An arginine on one helix of the target offers a binder two things at once: a positively charged tip to pair with and a long stalk to pack against. The target is a MarR family transcriptional regulator from Halorubrum, possibly just one domain of it, and the binder is a 126-residue nanobody.

Target sequence: MDRINKTDFKILEALADGERNIAANIALEIDANRGYINNRFSYLLSRDLVQRVGPKERSGLYQITEKGEVAVEHKQKYINDTVDNFESFVEDRLSEQTDSG

Starting nanobody: DVQLVESGGGLVQAGGSLRLSCAASGFTFSDYNMYWGRQAPGKGREWVSGILADGDIAAYASSVKGRFTISRDNAKNTLYLQMNNLKPEDTALYYCVKDPFPADDDSTDPTAEFYWGQGTQVTVSS

Numbering runs sequentially along each chain and follows no antibody scheme. The arginine is target R34, and near it lies a largely nonpolar patch formed by target I22, A24, A27 and L28. All structures and binding effects here are computed, and none has been tested by experiment. Each variant makes one or more swaps in the working design, the best nanobody so far, and is compared with it.

## Variant 1: position 52

Binder L52, in CDR2, packs against target I22. What's the likely effect of L52->I?

Prediction: Likely a gain in binding. Isoleucine keeps I22 and also reaches target L61, while binder D104 comes to rest against target R58. Branching closer to the backbone probably fits these greasy loop residues better. The swap enters the working design.

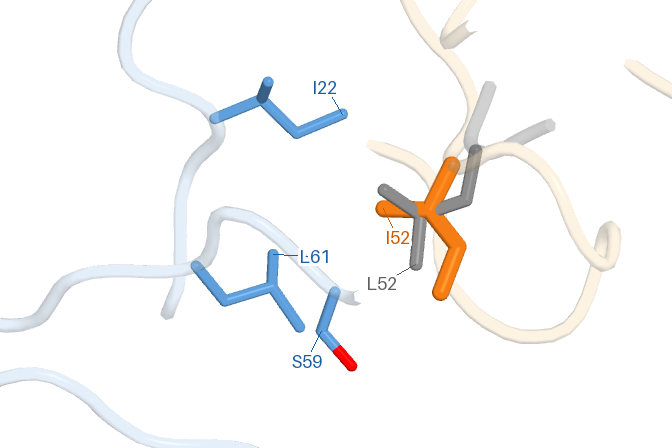
L52->I beside target I22, S59 and L61, with the old side chain in gray, the new one in orange and target residues in blue. The close-ups each come from a single predicted structure, whose polar contacts are dashed; the text counts only contacts that most of the models share.

## Variant 2: position 103

Binder A103, in CDR3, only grazes target R58 and G60. What's the binding outcome of A103->M?

Prediction: A likely reduction. Methionine packs on target S59 and binder I57 gains target P55, but the salt bridge from binder K65 to target D17 disappears. The longer side chain may nudge the nanobody out of position. Alanine stays.

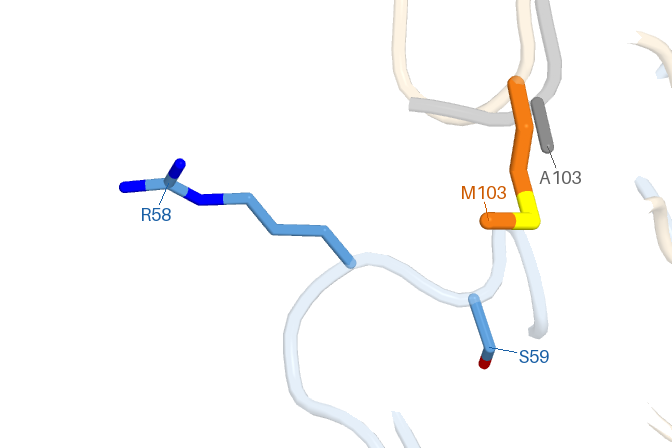
A103->M with target R58 and S59.

## Variant 3: positions 108 and 114

In CDR3, binder T108 rests on target N38 and N39, and F114 lies against target A24, A27, L28 and R34. Does binding get worse or better with T108->S + F114->D?

Prediction: Much worse, most likely. The model finds no convincing way to dock this variant. Replacing a well-packed ring with a small charged group is the natural suspect, though this pair alone cannot assign blame. Both swaps are dropped.

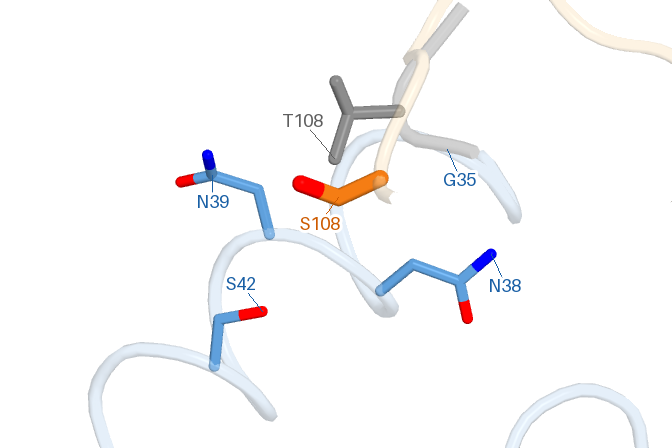
T108->S, one of the two swaps, with target G35, N38, N39 and S42.

## Variant 4: positions 109 and 114

Binder D109, in CDR3, brushes target N33 and G35, while F114 covers target A24, A27, L28 and R34. Would you expect D109->N + F114->L to destabilise the complex?

Prediction: Yes, the complex is likely destabilised severely. Again no reliable binding arrangement emerges. Leucine is hydrophobic but lacks a broad, flat face, so greasiness alone may not be enough at 114, although the second swap clouds that reading. Neither is kept.

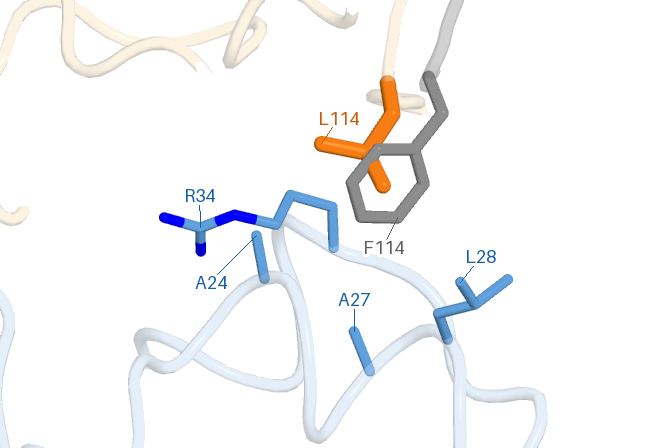
F114->L, one of the two swaps, with target A24, A27, L28 and R34.

## Variant 5: position 99

Binder D99, in CDR3, lies against target R34 and forms a salt bridge with it. What's the likely effect of D99->I?

Prediction: Likely a large loss in binding. This swap alone leaves the model unable to place the nanobody with confidence. Isoleucine cannot balance the arginine's charge, which suggests that the salt bridge anchors the interface. Aspartate stays.

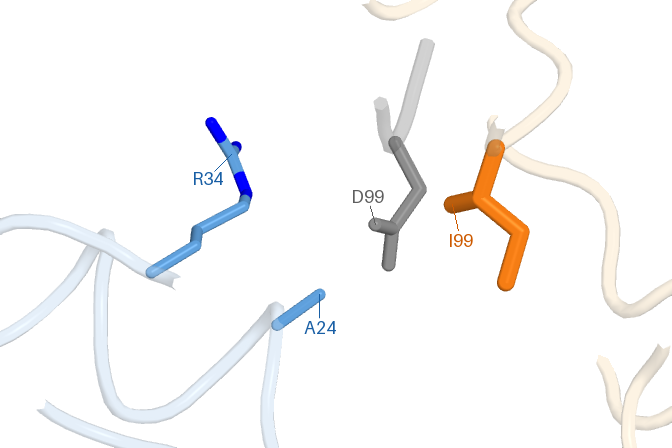
D99->I with target A24 and R34.

## Variant 6: position 35

Binder Y35, in CDR1, packs against target A24, N25 and L28. What's the binding outcome of Y35->E?

Prediction: A likely improvement. Glutamate touches the same residues, and new contacts appear elsewhere: binder N33 with target I22, binder D99 with target A24, and a salt bridge from binder D106 to target R58. A charge is an odd match for this patch, so the benefit may come from shedding the bulky ring and letting the surfaces settle. The working design takes E35.

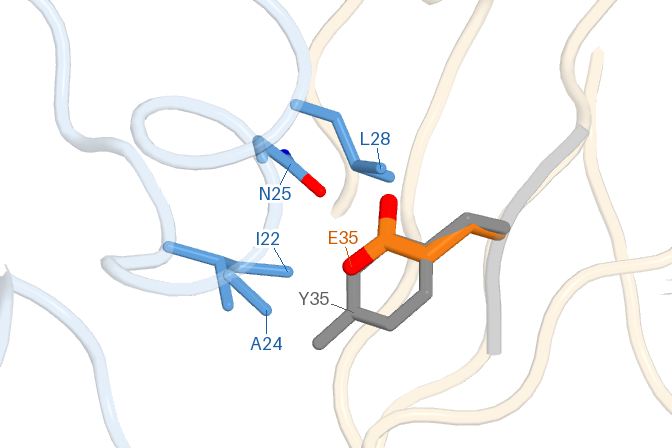
Y35->E with target I22, A24, N25 and L28.

## Variant 7: positions 35 and 113

Binder E35 now sits on target A24, N25 and L28, whereas E113, in CDR3, has no lasting contact with the target. Is binding worse or better with E35->I + E113->Q?

Prediction: Much better, most likely. I35 packs on target I22, A24 and L28, and Q113 still makes no steady contact. Binder W47, in the framework, gains packing on target N21 and a hydrogen bond to target E29. Binder K65 loses its bridge to target D17, and D99 loses its packing on R34 but keeps the charge pair.

A compact hydrophobic side chain plausibly suits this patch better than a carboxylate, which is costly to bury. Still, the credit cannot be divided between the swaps, and both are carried forward.

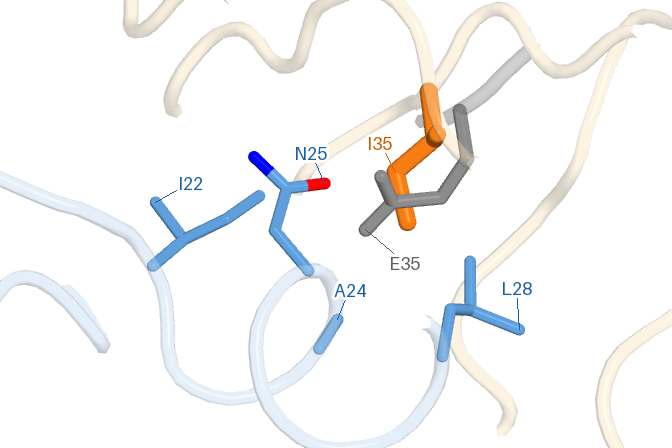
E35->I, one of the two swaps, with target I22, A24, N25 and L28.

## Variant 8: position 51

Binder I51, in CDR2, makes only glancing contact with target I22. Would you expect I51->V to destabilise the complex?

Prediction: No, stability likely stays about the same. Valine grazes I22 just as lightly, so the missing carbon probably did little at the interface. The working design keeps I51.

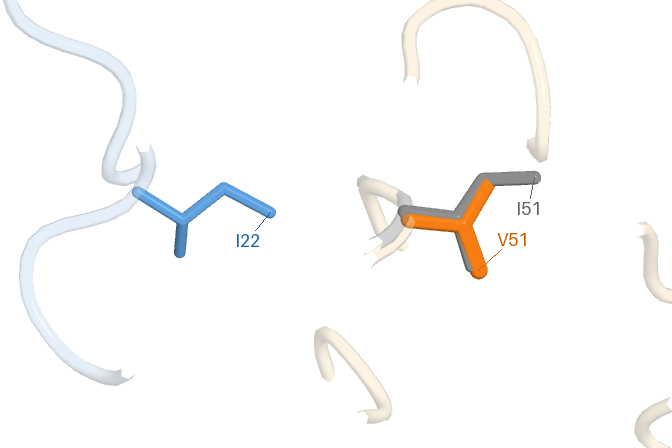
I51->V with target I22.

## Variant 9: positions 50 and 109

Binder G50, in CDR2, sits at the edge of contact with target I22 and N25, as D109 does with target N33 and G35. What's the likely effect of G50->T + D109->L?

Prediction: Likely a large loss in binding. T50 presses on I22, and L109 only skims G35. Binder W47 trades its contact with target N21 and its hydrogen bond to E29 for a hydrogen bond to N25. Binder I35 loses target A24, while I57 gains target P55.

Adding a side chain where glycine had none may wedge the surfaces apart, but the leucine could also contribute. Both swaps are discarded.

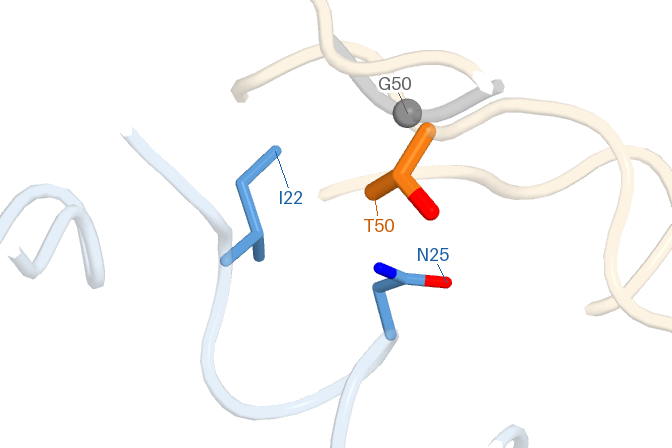
G50->T, one of the two swaps, with target I22 and N25.

## Variant 10: position 105

Binder D105, in CDR3, scarcely reaches target N38. What's the binding outcome of D105->N?

Prediction: No meaningful shift is expected. Asparagine has the same faint contact. Unlike D99, this aspartate has no salt bridge to the target, which may explain why its charge is dispensable. The working design is unchanged.

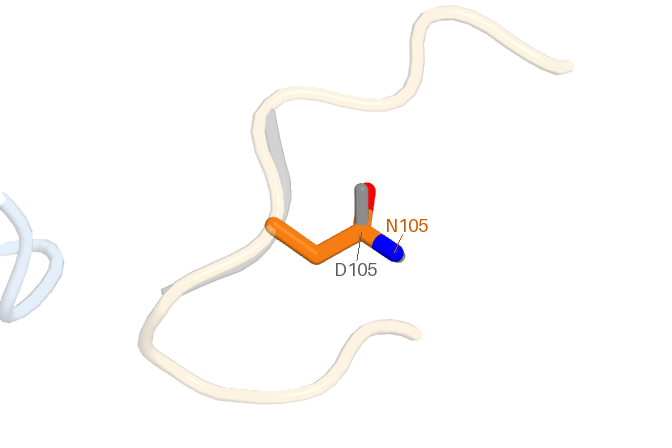
D105->N, with no target residue close enough to be drawn.

## Variant 11: position 112

Binder A112, in CDR3, lightly touches target N33 and R34. Does binding get worse or better with A112->S?

Prediction: Most likely neither. Serine hydrogen-bonds through its backbone to target N33 and also bonds to the backbone of target G35, while binder D99 regains its packing on R34. The new bonds may simply replace ones made with water, leaving little net gain. Alanine is retained.

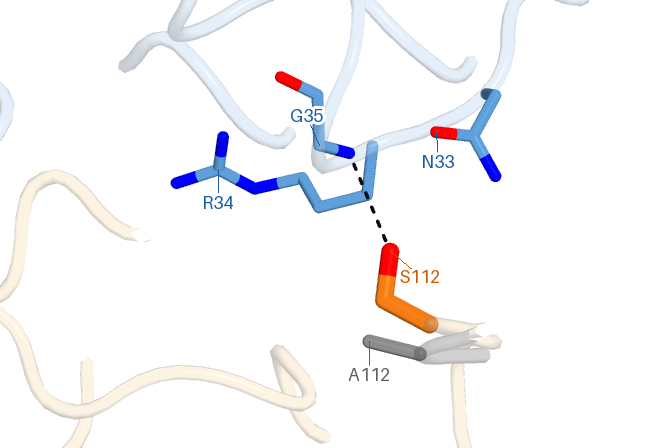
A112->S with target N33, R34 and G35.

## Variant 12: position 33

The binder's own N33, in CDR1, hydrogen-bonds to the backbone of target S59. Would you expect N33->K to destabilise the complex?

Prediction: Yes, the complex is likely destabilised. Lysine packs on target I22 but gives up the hydrogen bond and brings a positive charge close to target R34. The lost bond and the repulsion could each be costly. Asparagine stays.

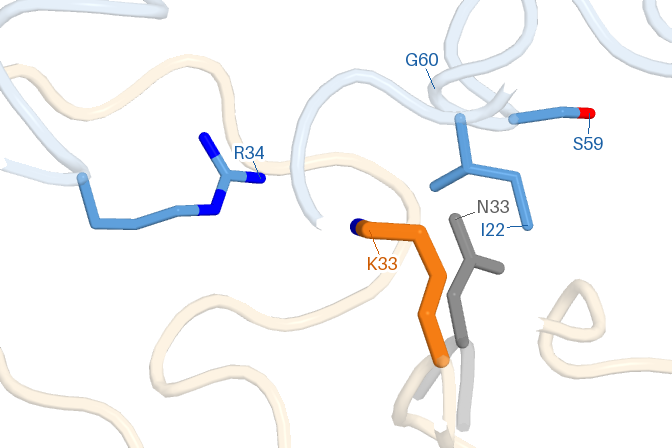
Binder N33->K with target I22, R34, S59 and G60.

## Variant 13: position 101

Binder F101, in CDR3, lies on target R34 and G35. What's the likely effect of F101->I?

Prediction: Likely no real change. Isoleucine lets go of G35 but still packs on R34. Covering the arginine's stalk appears to be enough here, with or without a ring. The swap is not adopted.

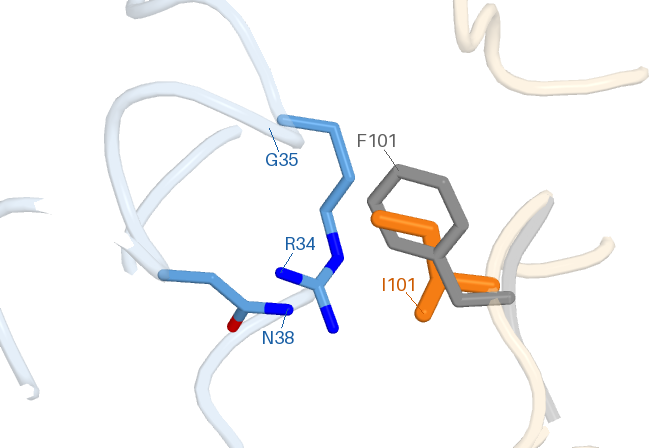
F101->I with target R34, G35 and N38.

## Variant 14: positions 101 and 114

Binder F101 touches target R34 and G35, and F114 spans target A24, A27, L28 and R34. What's the binding outcome of F101->I + F114->Y?

Prediction: Probably no meaningful shift. I101 again packs on R34. Y114 loses A27, keeps A24, L28 and R34, and adds a hydrogen bond to the backbone of A24. Set beside the aspartate and leucine variants, this suggests that the aromatic ring is what counts at 114. Both phenylalanines remain.

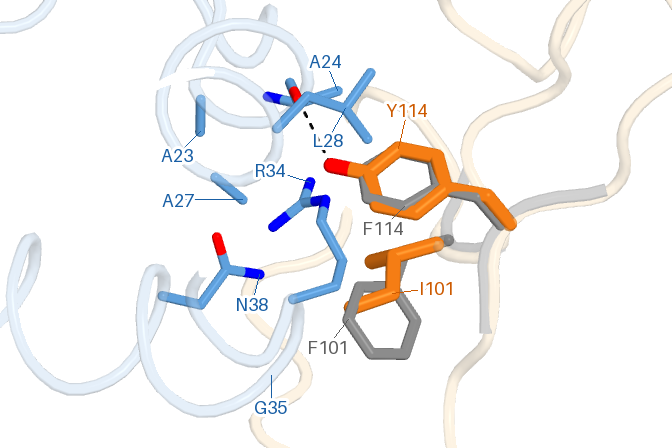
F101->I + F114->Y with target residues including A24, A27, L28, R34 and G35.

## Variant 15: position 108

Binder T108 packs against target N38 and N39. Is binding worse or better with T108->S alone?

Prediction: Most likely neither. Serine keeps N39 and exchanges N38 for G35, so either small polar residue seems to serve. This points to F114->D as the trouble in variant 3, although the working design has changed since then. Threonine stays.

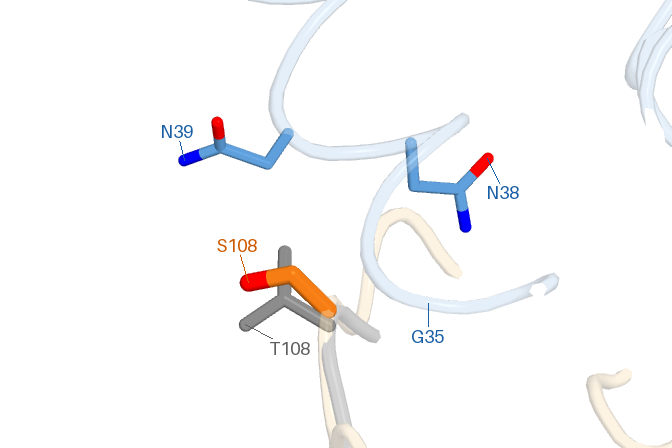
T108->S with target G35, N38 and N39.

## Variant 16: position 109

Binder D109 has only a slight hold on target N33 and G35. Would you expect D109->N alone to destabilise the complex?

Prediction: No, stability is likely about the same. Asparagine makes the same marginal contacts, so the charge seems unimportant. That implicates F114->L in variant 4, again on an earlier working design, but it does not clear the leucine at 109 in variant 9. D109 is kept.

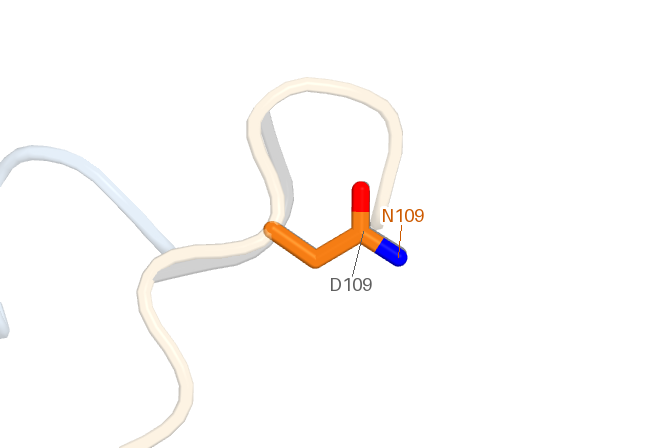
D109->N, with no target residue near enough to be drawn.

## Variant 17: position 104

In the working design, binder D104 of CDR3 just brushes target R58. What's the likely effect of D104->Q?

Prediction: Likely no real change. The longer glutamine packs on R58, perhaps making up in contact what it gives up in charge attraction. The swap is not carried forward.

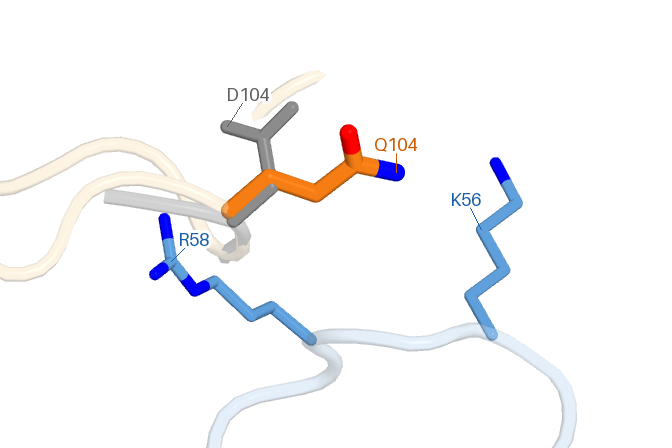
D104->Q with target K56 and R58.

## Variant 18: position 33

Binder N33 still holds its hydrogen bond to the backbone of target S59. What's the binding outcome of N33->L?

Prediction: A likely reduction. Leucine packs on target I22 but cannot make that bond, and binder D99 loses contact with target A24. Since neutral leucine and charged lysine both fall short, the missing hydrogen bond is the simplest shared explanation. Asparagine stays.

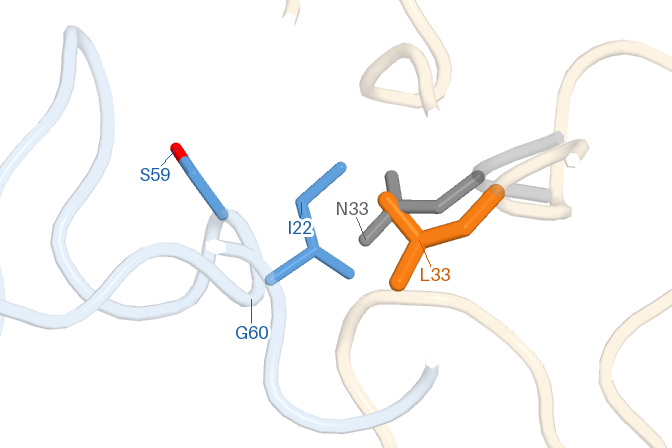
Binder N33->L with target I22, S59 and G60.

## What the target wants

The best design is variant 7, which differs from the start by Y35->I + L52->I + E113->Q. It is predicted to bind far better than the starting nanobody, and its interface is modelled with confidence.

Final nanobody: DVQLVESGGGLVQAGGSLRLSCAASGFTFSDYNMIWGRQAPGKGREWVSGIIADGDIAAYASSVKGRFTISRDNAKNTLYLQMNNLKPEDTALYYCVKDPFPADDDSTDPTAQFYWGQGTQVTVSS

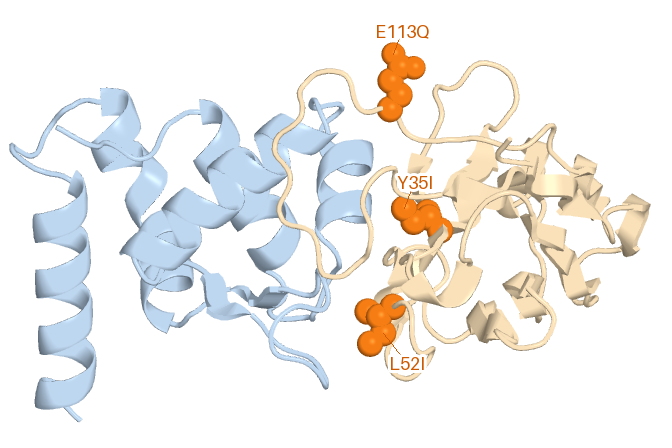
The final complex, with the target in pale blue, the binder in pale orange and the side chains that differ from the start as orange spheres.

Around target R34, the predictions favor an aspartate at binder position 99 for the salt bridge and a hydrophobic side chain at 101, either phenylalanine or isoleucine. At 114 they favor an aromatic ring, phenylalanine or tyrosine, reaching from the arginine to target A24 and L28.

Across the nonpolar surface they favor isoleucine at binder 35, against target I22, A24 and L28, though it was only tried together with Q113. They also favor isoleucine at 52, which ends up against target P55 and L61. At binder 33 they favor asparagine, bonded to the backbone of target S59. Binder W47 on the helix bearing L28, I57 on target R20 and L61, and D106 paired with target R52 and R58 also support the modelled interface, but were never swapped.

The predictions argue against removing the charge at 99, the ring at 114 or the hydrogen bond at 33, and against methionine at 103 or the pairing of T50 with L109. Conservative swaps at binder 51, 104, 105, 108, 109 and 112 are expected to matter little, even when they add a contact.